Mutational analysis of a minibinder against ribosomal protein bL12

The target is the large ribosomal subunit protein bL12 from Actinomycetes.

Target sequence: MHAEPRAWSSTGAAARARRNEELLHSIEEMSLIDLADFVRAFEARFDVVSAGAPTVVSASGESAPAIEQQDEFDVVLQDAGNQKLRVIREVRALTNLGLSEAKDLVDSTPRPLLSKVSRETAERAKSQLERAGASVEVR

Starting binder sequence: SYAEGMTEAEKREKLREFMKEQNRVYAEVMDEIDASGLSEEEKERQVAALVRKEKAEIAAYRAKLQ

Predicted structure:
Amino acid sequence: MHAEPRAWSSTGAAARARRNEELLHSIEEMSLIDLADFVRAFEARFDVVSAGAPTVVSASGESAPAIEQQDEFDVVLQDAGNQKLRVIREVRALTNLGLSEAKDLVDSTPRPLLSKVSRETAERAKSQLERAGASVEVR
Amino acid sequence: SYAEGMTEAEKREKLREFMKEQNRVYAEVMDEIDASGLSEEEKERQVAALVRKEKAEIAAYRAKLQ
């Protein structure tokens, strides 16, 4: 049960908490026009890409056991686990899917996530998703 | 109307651009939700609401392109 106090505008100590609540309350009321204005404000700085630092994760040096000569792999999301929001975020980063498409994928597991990718890409995707709590198969 | 004079290829490109912009905006909203102090249950509820809004906006935009 959430009881919200009124008249919170002058309380500076609660400003950070109010920002989060204000954002969450406005999601359902935000019109297409308001959303477009919000996006344009960000695009005014055309460094709008949110990727701040490059991250290179290499996992090499381990020899594969006796495996077939395979250079194309499929990544299957078997189960999203308990932290669906984090899995959705990783799926969007890996696939460039929209939020609704990524959520549908996460909710309808098991589903193929990537197909015909390199071993390194498949292993990286698996590691990222497992770090978020998902169960992933590379095949 | 909004889509008069557009070819089908132009409509698809406009939809693609719209969805790209929506993805950028919703990524920031999701980052705020993830960084909040909300419980995982409340975060999931907020994301579900966001998904419903995104679906409605994409459907409305697609209808305008028809």

All structures and effects reported here are computed predictions that no experiment has verified.

The first variant of the binder is Leu50→Ala/Glu54→Gln/Lys55→His, all in its second helix. In the starting design, Leu50 rests against target Leu99, Lys55 lies against target Ser100, and Glu54 hydrogen-bonds to the backbone of both and to the Ser100 side chain. Predicted binding is weaker, and the variant has no reliable placement on the target. Lost hydrophobic cover for Leu99 and the loss of a charged hydrogen-bond acceptor are both plausible causes. The starting sequence remains the working design.

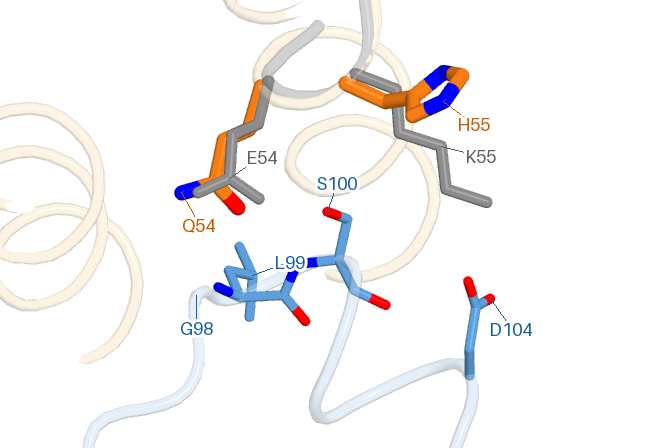
Glu54→Gln and Lys55→His are overlaid on the earlier pose near target Gly98, Leu99, Ser100 and Asp104, with old side chains gray, new ones orange and target residues blue. The close-ups each come from a single predicted structure, whose polar contacts are dashed; the description keeps to bonds found in a majority of the models.

The next variant is Val25→Leu/Val47→Tyr/Lys55→His. Val25, in the first helix, has no lasting contact with the target, whereas Val47, in the second, sits against target Leu85 and Lys103, and Lys55 against Ser100. The predicted effect is negative, again without a dependable pose. A tyrosine ring may be too large for the space that valine fills, although His55, shared with the previous variant, could also contribute. The mutations are discarded.

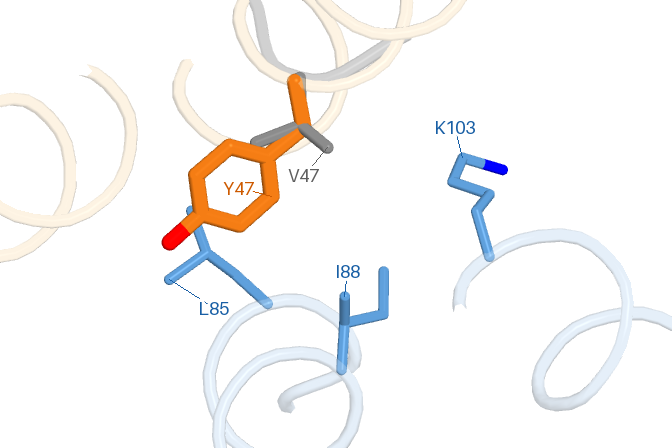
Val47→Tyr is overlaid on the earlier pose beside target Leu85, Ile88 and Lys103.

Glu28→Asp/Val29→Ala shortens neighboring side chains in the first helix, neither of which engages the target consistently. Predicted affinity is essentially unchanged. The new residues also stay clear of the interface, but the binder moves: its Lys43 reaches target Leu85, while its Ile33 leaves that residue, Asp34 loses a salt bridge to target Arg86, and Glu54 loses its bond to the Leu99 backbone. These positions appear tolerant, and the working design stays as it is.

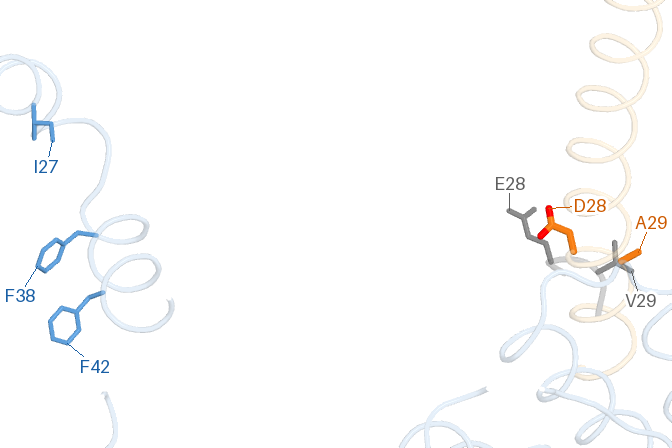
Glu28→Asp and Val29→Ala are shown with target Ile27, Phe38 and Phe42.

Ala27→Gly/Val51→Ala trims a residue in each helix. Ala27 only grazes target Arg92, and Val51 lies against target Leu99, Ser100 and Lys103. Predicted binding is much stronger, and this variant becomes the working design. Ala51 keeps the Leu99 and Ser100 contacts, and the backbone of Gly27 hydrogen-bonds to target Arg89. In the adjusted pose, binder Gln22 and Asn23 gain hydrogen bonds to Arg92, although the Asp34 salt bridge to Arg89 and the Glu54 bond to the Ser100 backbone disappear. The smaller residues probably let the helices seat more closely, but their separate contributions are unknown.

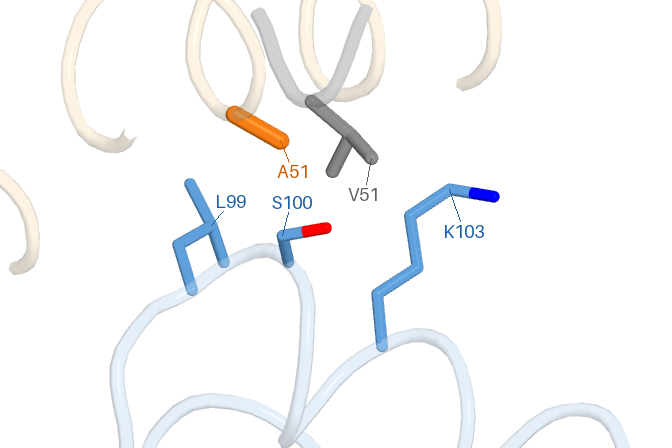
Val51→Ala is shown with target Leu99, Ser100 and Lys103.

Asn23→Asp/Asp34→Tyr alters polar contacts along the first helix. Asn23 hydrogen-bonds to target Arg92 and Asn96, while Asp34 touches target Leu85 and forms a salt bridge with Arg86. The pair is predicted to destabilize the complex greatly and is not kept. The binder adopts a different pose, in which Asp23 pairs with Arg92 and Tyr34 rests on and hydrogen-bonds to Arg86. The new salt bridge apparently cannot make up for losing the Asn96 bond and the negative charge beside Arg86.

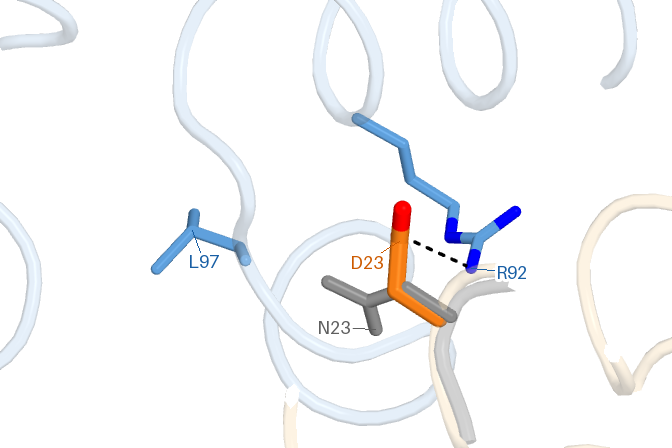
Asn23→Asp is shown near target Arg92 and Leu97, with the earlier binder overlaid on the new pose.

In Glu44→Lys/Val47→Trp, both mutations face target Lys103. Glu44 forms a salt bridge with it, and Val47 contacts it along with target Leu85. Predicted affinity decreases sharply, and no credible pose emerges, so the working design is retained. The charge reversal would put lysine beside lysine, and tryptophan, like tyrosine before it, probably crowds position 47.

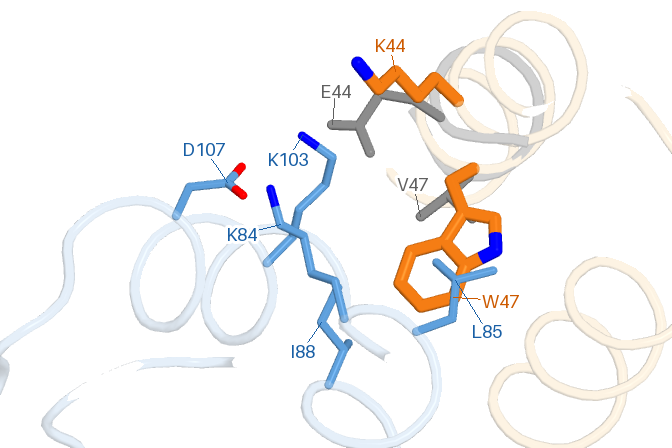
Val47→Trp and Glu44→Lys are overlaid on the earlier pose among target Lys84, Leu85, Ile88, Lys103 and Asp107.

Ala51→Arg/Ile58→Ser follows, in the second helix. Ala51 sits against target Leu99 and Ser100, and Ile58 just brushes target Gly98. The predicted effect is strongly negative, and the variant is dropped. Its position on the target is unresolved, but a long, charged arginine seems a poor fit for a close-packed site near target Lys103. Serine at 58 may also make the binder's helix less stable.

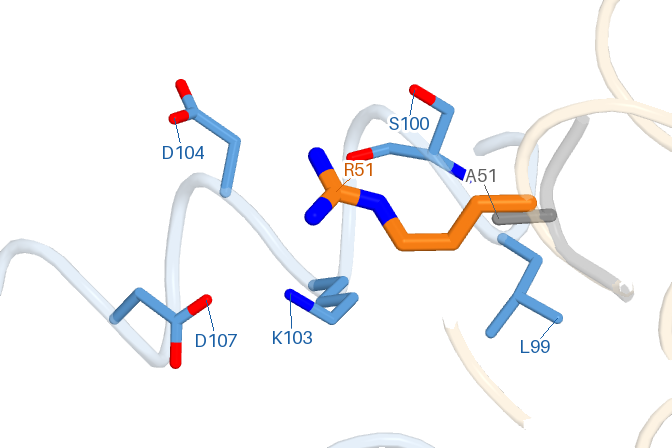
Ala51→Arg is overlaid on the earlier pose near target Leu99, Ser100, Lys103, Asp104 and Asp107.

The next pair is Tyr26→Trp/Glu54→Leu. Tyr26 has only marginal contact with target Arg92. Glu54, in the working design, forms a salt bridge with Arg92, lies against target Leu99 and hydrogen-bonds to its backbone. Predicted binding is far weaker, with no well-defined complex, and neither mutation is adopted. A leucine side chain can make neither polar interaction and would likely leave the target backbone without a partner. The larger ring at 26 may add to the penalty.

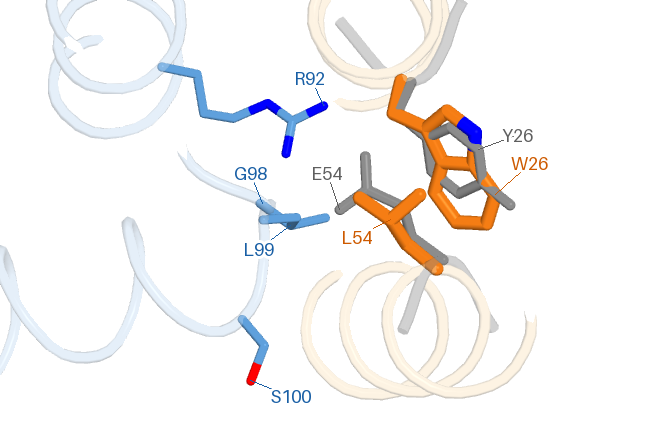
Glu54→Leu and Tyr26→Trp are overlaid on the earlier pose near target Arg92, Gly98, Leu99 and Ser100.

Lys43→Arg/Glu44→Gln/Lys55→Ile changes charged residues along the second helix. Lys43 leans on target Leu85, Glu44 pairs with target Lys103, and Lys55 skims target Ser100. The combination is predicted to weaken binding substantially and is set aside. No trustworthy pose is available to explain this. Position 44 loses its negative charge, as it did with lysine, which may matter on this basic surface, but the other mutations cannot be excluded.

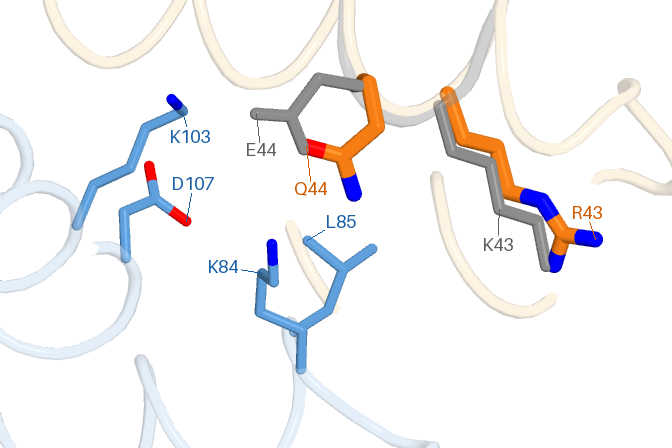
Glu44→Gln and Lys43→Arg are overlaid on the earlier pose near target Lys84, Leu85, Lys103 and Asp107.

Met30→Leu/Leu50→Ile exchanges hydrophobic residues at the center of the interface. Met30 spans target Leu85, Ile88 and Leu99, and Leu50 meets Leu99 from the other helix. Predicted affinity increases, and both mutations enter the working design. Leu30 and Ile50 each contact Leu99, and a shift in pose brings binder Glu54 against target Gly98. Leu30 touches less of the target than methionine did, so the contacts alone do not explain the gain. A less flexible side chain may simply fit at lower cost.

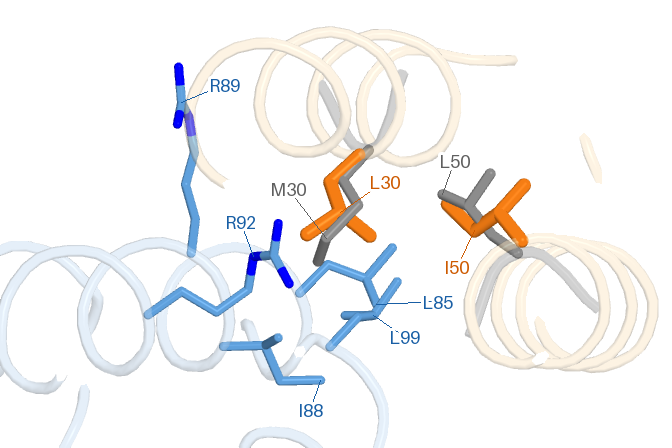
Met30→Leu and Leu50→Ile are shown with target Leu85, Ile88, Arg89, Arg92 and Leu99.

Ile50→Leu/Ala60→Lys restores the original residue at 50, where isoleucine contacts target Leu99, and changes an alanine that makes no regular target contact. The predicted effect is neutral, so Ile50 and Ala60 stay. In a shifted pose, Leu50 touches both Leu99 and Ile27 of the target, while Lys60 remains off the interface. Position 50 seems to accept either isomer, which suggests, without proving, that Leu30 supplied most of the preceding gain.

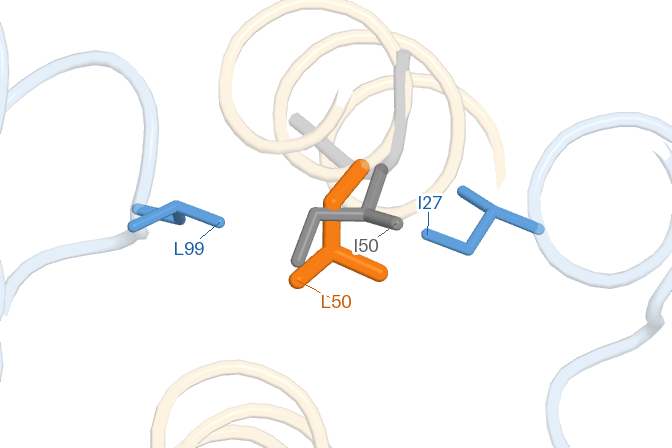
Ile50→Leu is shown near target Ile27 and Leu99, with the earlier binder overlaid on the new pose.

Leu30→Phe/Asp34→Gln/Glu54→Phe involves both helices. Leu30 contacts target Leu99, and Asp34 touches target Leu85 and pairs with Arg86. Glu54 pairs with target Arg92, lies along Gly98 and Leu99, and bonds to the Leu99 backbone. The variant is predicted to destabilize the complex severely, has no convincing pose and is not carried forward. It removes acidic partners of the target's arginines while adding aromatic bulk around Leu99, and either change could be responsible.

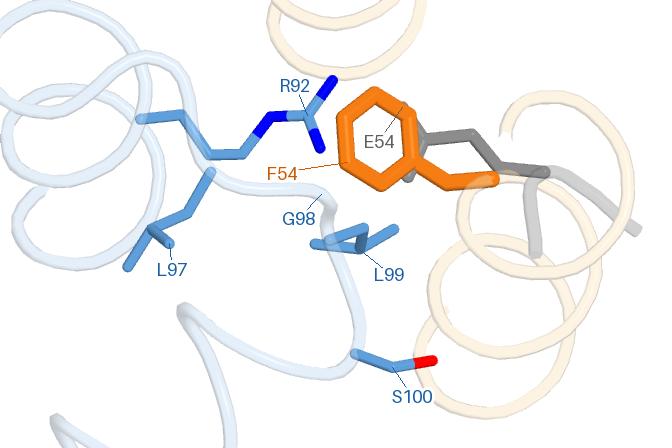
Glu54→Phe is overlaid on the earlier pose near target Arg92, Leu97, Gly98, Leu99 and Ser100.

Lys20→Arg/Glu28→Met lies at the periphery of the interface, in the first helix. Lys20 makes glancing contact with target Asn96, and Glu28 has no persistent partner. Predicted binding is weaker, leaving the working design unchanged. Arg20 grazes Asn96 much as lysine did, and Met28 just reaches target Arg89, so the contacts offer little explanation. Losing negative charge near the target's arginines is one possibility, consistent with the earlier tolerance of aspartate at 28.

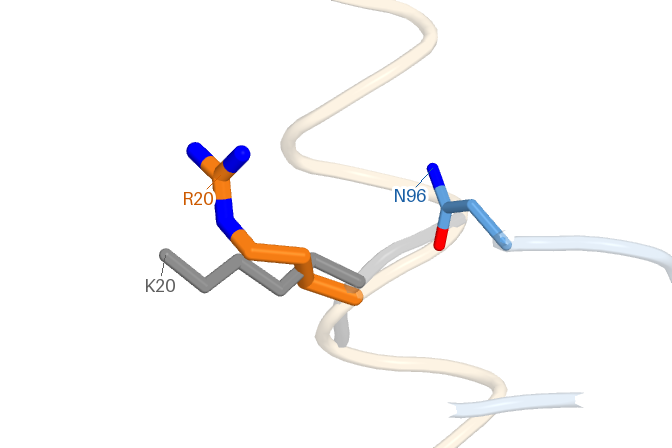
Lys20→Arg is shown beside target Asn96.

Gln22→Lys/Asn23→Trp/Val29→Glu also falls in the first helix. Gln22 makes a backbone hydrogen bond with target Arg92, Asn23 bonds to Arg92 and Asn96, and Val29 is away from the interface. The predicted effect is positive, and the variant becomes the working design. Trp23 lies against Arg92 and Asn96, keeps a backbone hydrogen bond with Arg92 and bonds to the backbone of target Leu97, while Lys22 and Glu29 make no sustained contact. As the pose adjusts, binder Tyr26 meets target Leu99 and Leu30 reaches Leu85 and Arg92, although Glu44 and Val47 separate from Lys103. The indole, which offers both a broad face and a hydrogen-bond donor, is the likeliest contributor, but it is not tested alone.

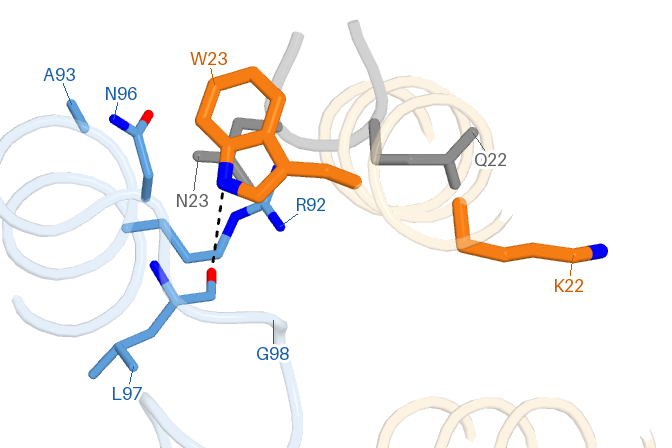
Asn23→Trp and Gln22→Lys are shown with target Arg92, Ala93, Asn96, Leu97 and Gly98.

Val47→Ile/Ala51→Gly enlarges one residue and shrinks another, a helical turn apart. Val47 now contacts only target Leu85, and Ala51 contacts Leu99 and Ser100. Predicted affinity decreases greatly, and the pair is rejected. Ile47 reaches Leu85, Ile88, Leu99 and Lys103, but Gly51 hardly meets the target. The pose moves, costing the binder its Tyr26 contact with Leu99, its Leu30 contact with Leu85 and its Glu54 hydrogen bond to Ser100. Isoleucine may wedge the surfaces apart, while glycine gives up a useful methyl group and may loosen the helix.

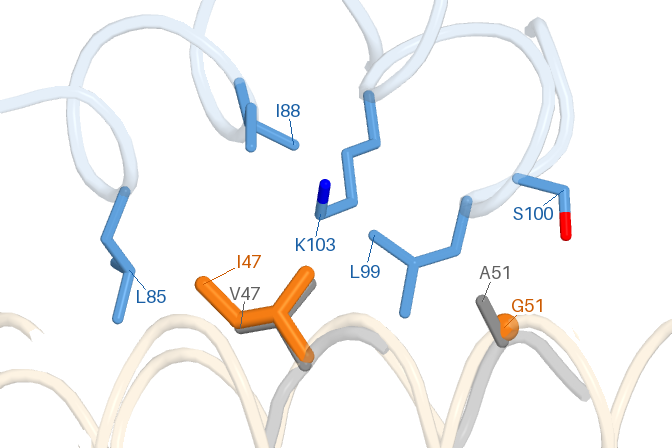
Val47→Ile and Ala51→Gly are shown near target Leu85, Ile88, Leu99, Ser100 and Lys103, with the earlier binder overlaid on the new pose.

Ala51→Ile/Glu54→Tyr changes the residues facing target Leu99 and Ser100. Ala51 rests on both, and Glu54 lies along Gly98 and Leu99 while hydrogen-bonding to the Leu99 and Ser100 backbone and the Ser100 side chain. The mutations are predicted to weaken binding greatly, yield no reliable pose and are not kept. Isoleucine probably overfills a site suited to alanine, and tyrosine is unlikely to reproduce the bonds of a carboxylate.

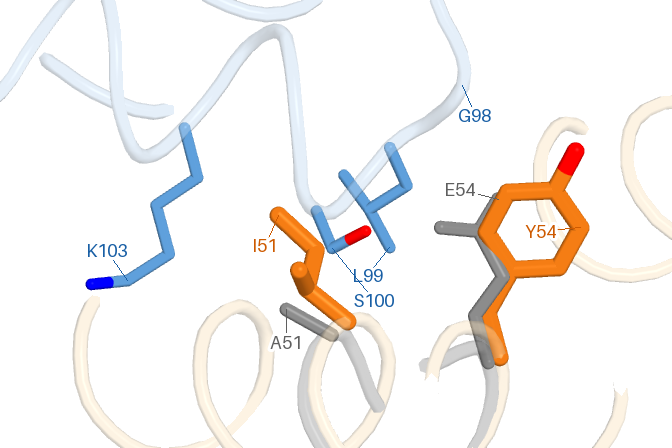
Glu54→Tyr and Ala51→Ile are overlaid on the earlier pose near target Gly98, Leu99, Ser100 and Lys103.

The best design overall carries Gln22→Lys/Asn23→Trp/Ala27→Gly/Val29→Glu/Met30→Leu/Leu50→Ile/Val51→Ala. Its interface is modelled with confidence, and its predicted binding is much stronger than that of the starting design.

Final binder sequence: SYAEGMTEAEKREKLREFMKEKWRVYGEELDEIDASGLSEEEKERQVAAIARKEKAEIAAYRAKLQ

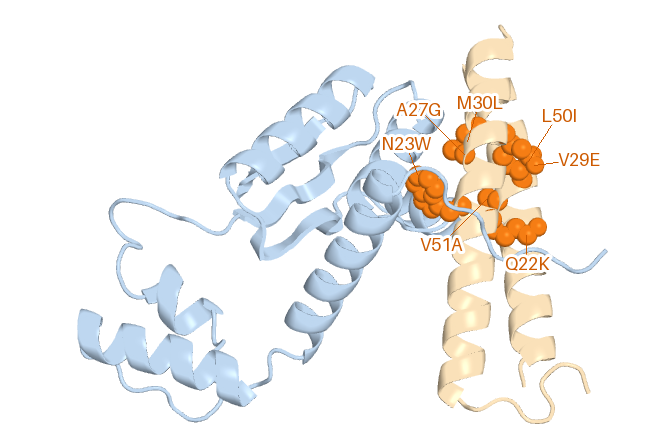
The final complex is shown with the target pale blue, the binder pale orange and the side chains that differ from the start as orange spheres.

The predictions favor a binder that covers target Leu85 and Leu99 with closely fitting hydrophobic side chains: leucine at binder position 30, valine at 47 and isoleucine or leucine at 50, supported by Tyr26 and Ile33. Small residues are preferred where the helices approach the target, with glycine at 27 and alanine at 51. At the edge, tryptophan at 23 suits target Arg92, Asn96 and the Leu97 backbone. Acidic residues complete the interface. Binder Glu54 bonds to the target backbone at Leu99 and Ser100, and every variant replacing it has weaker predicted binding. Binder Asp31 pairs with target Arg89, Asp34 with Arg86 and Arg89, and Glu44 with Lys84, despite the nearby like charge of target Asp107.

The predictions disfavor removing the negative charge at 34, 44 or 54, enlarging Val47, and replacing Ala51 with either glycine or a larger residue. Because every mutation was tested alongside others, these preferences are inferences from combinations. Across them, a close fit and well-placed polar groups appear to matter more than added bulk or additional contacts.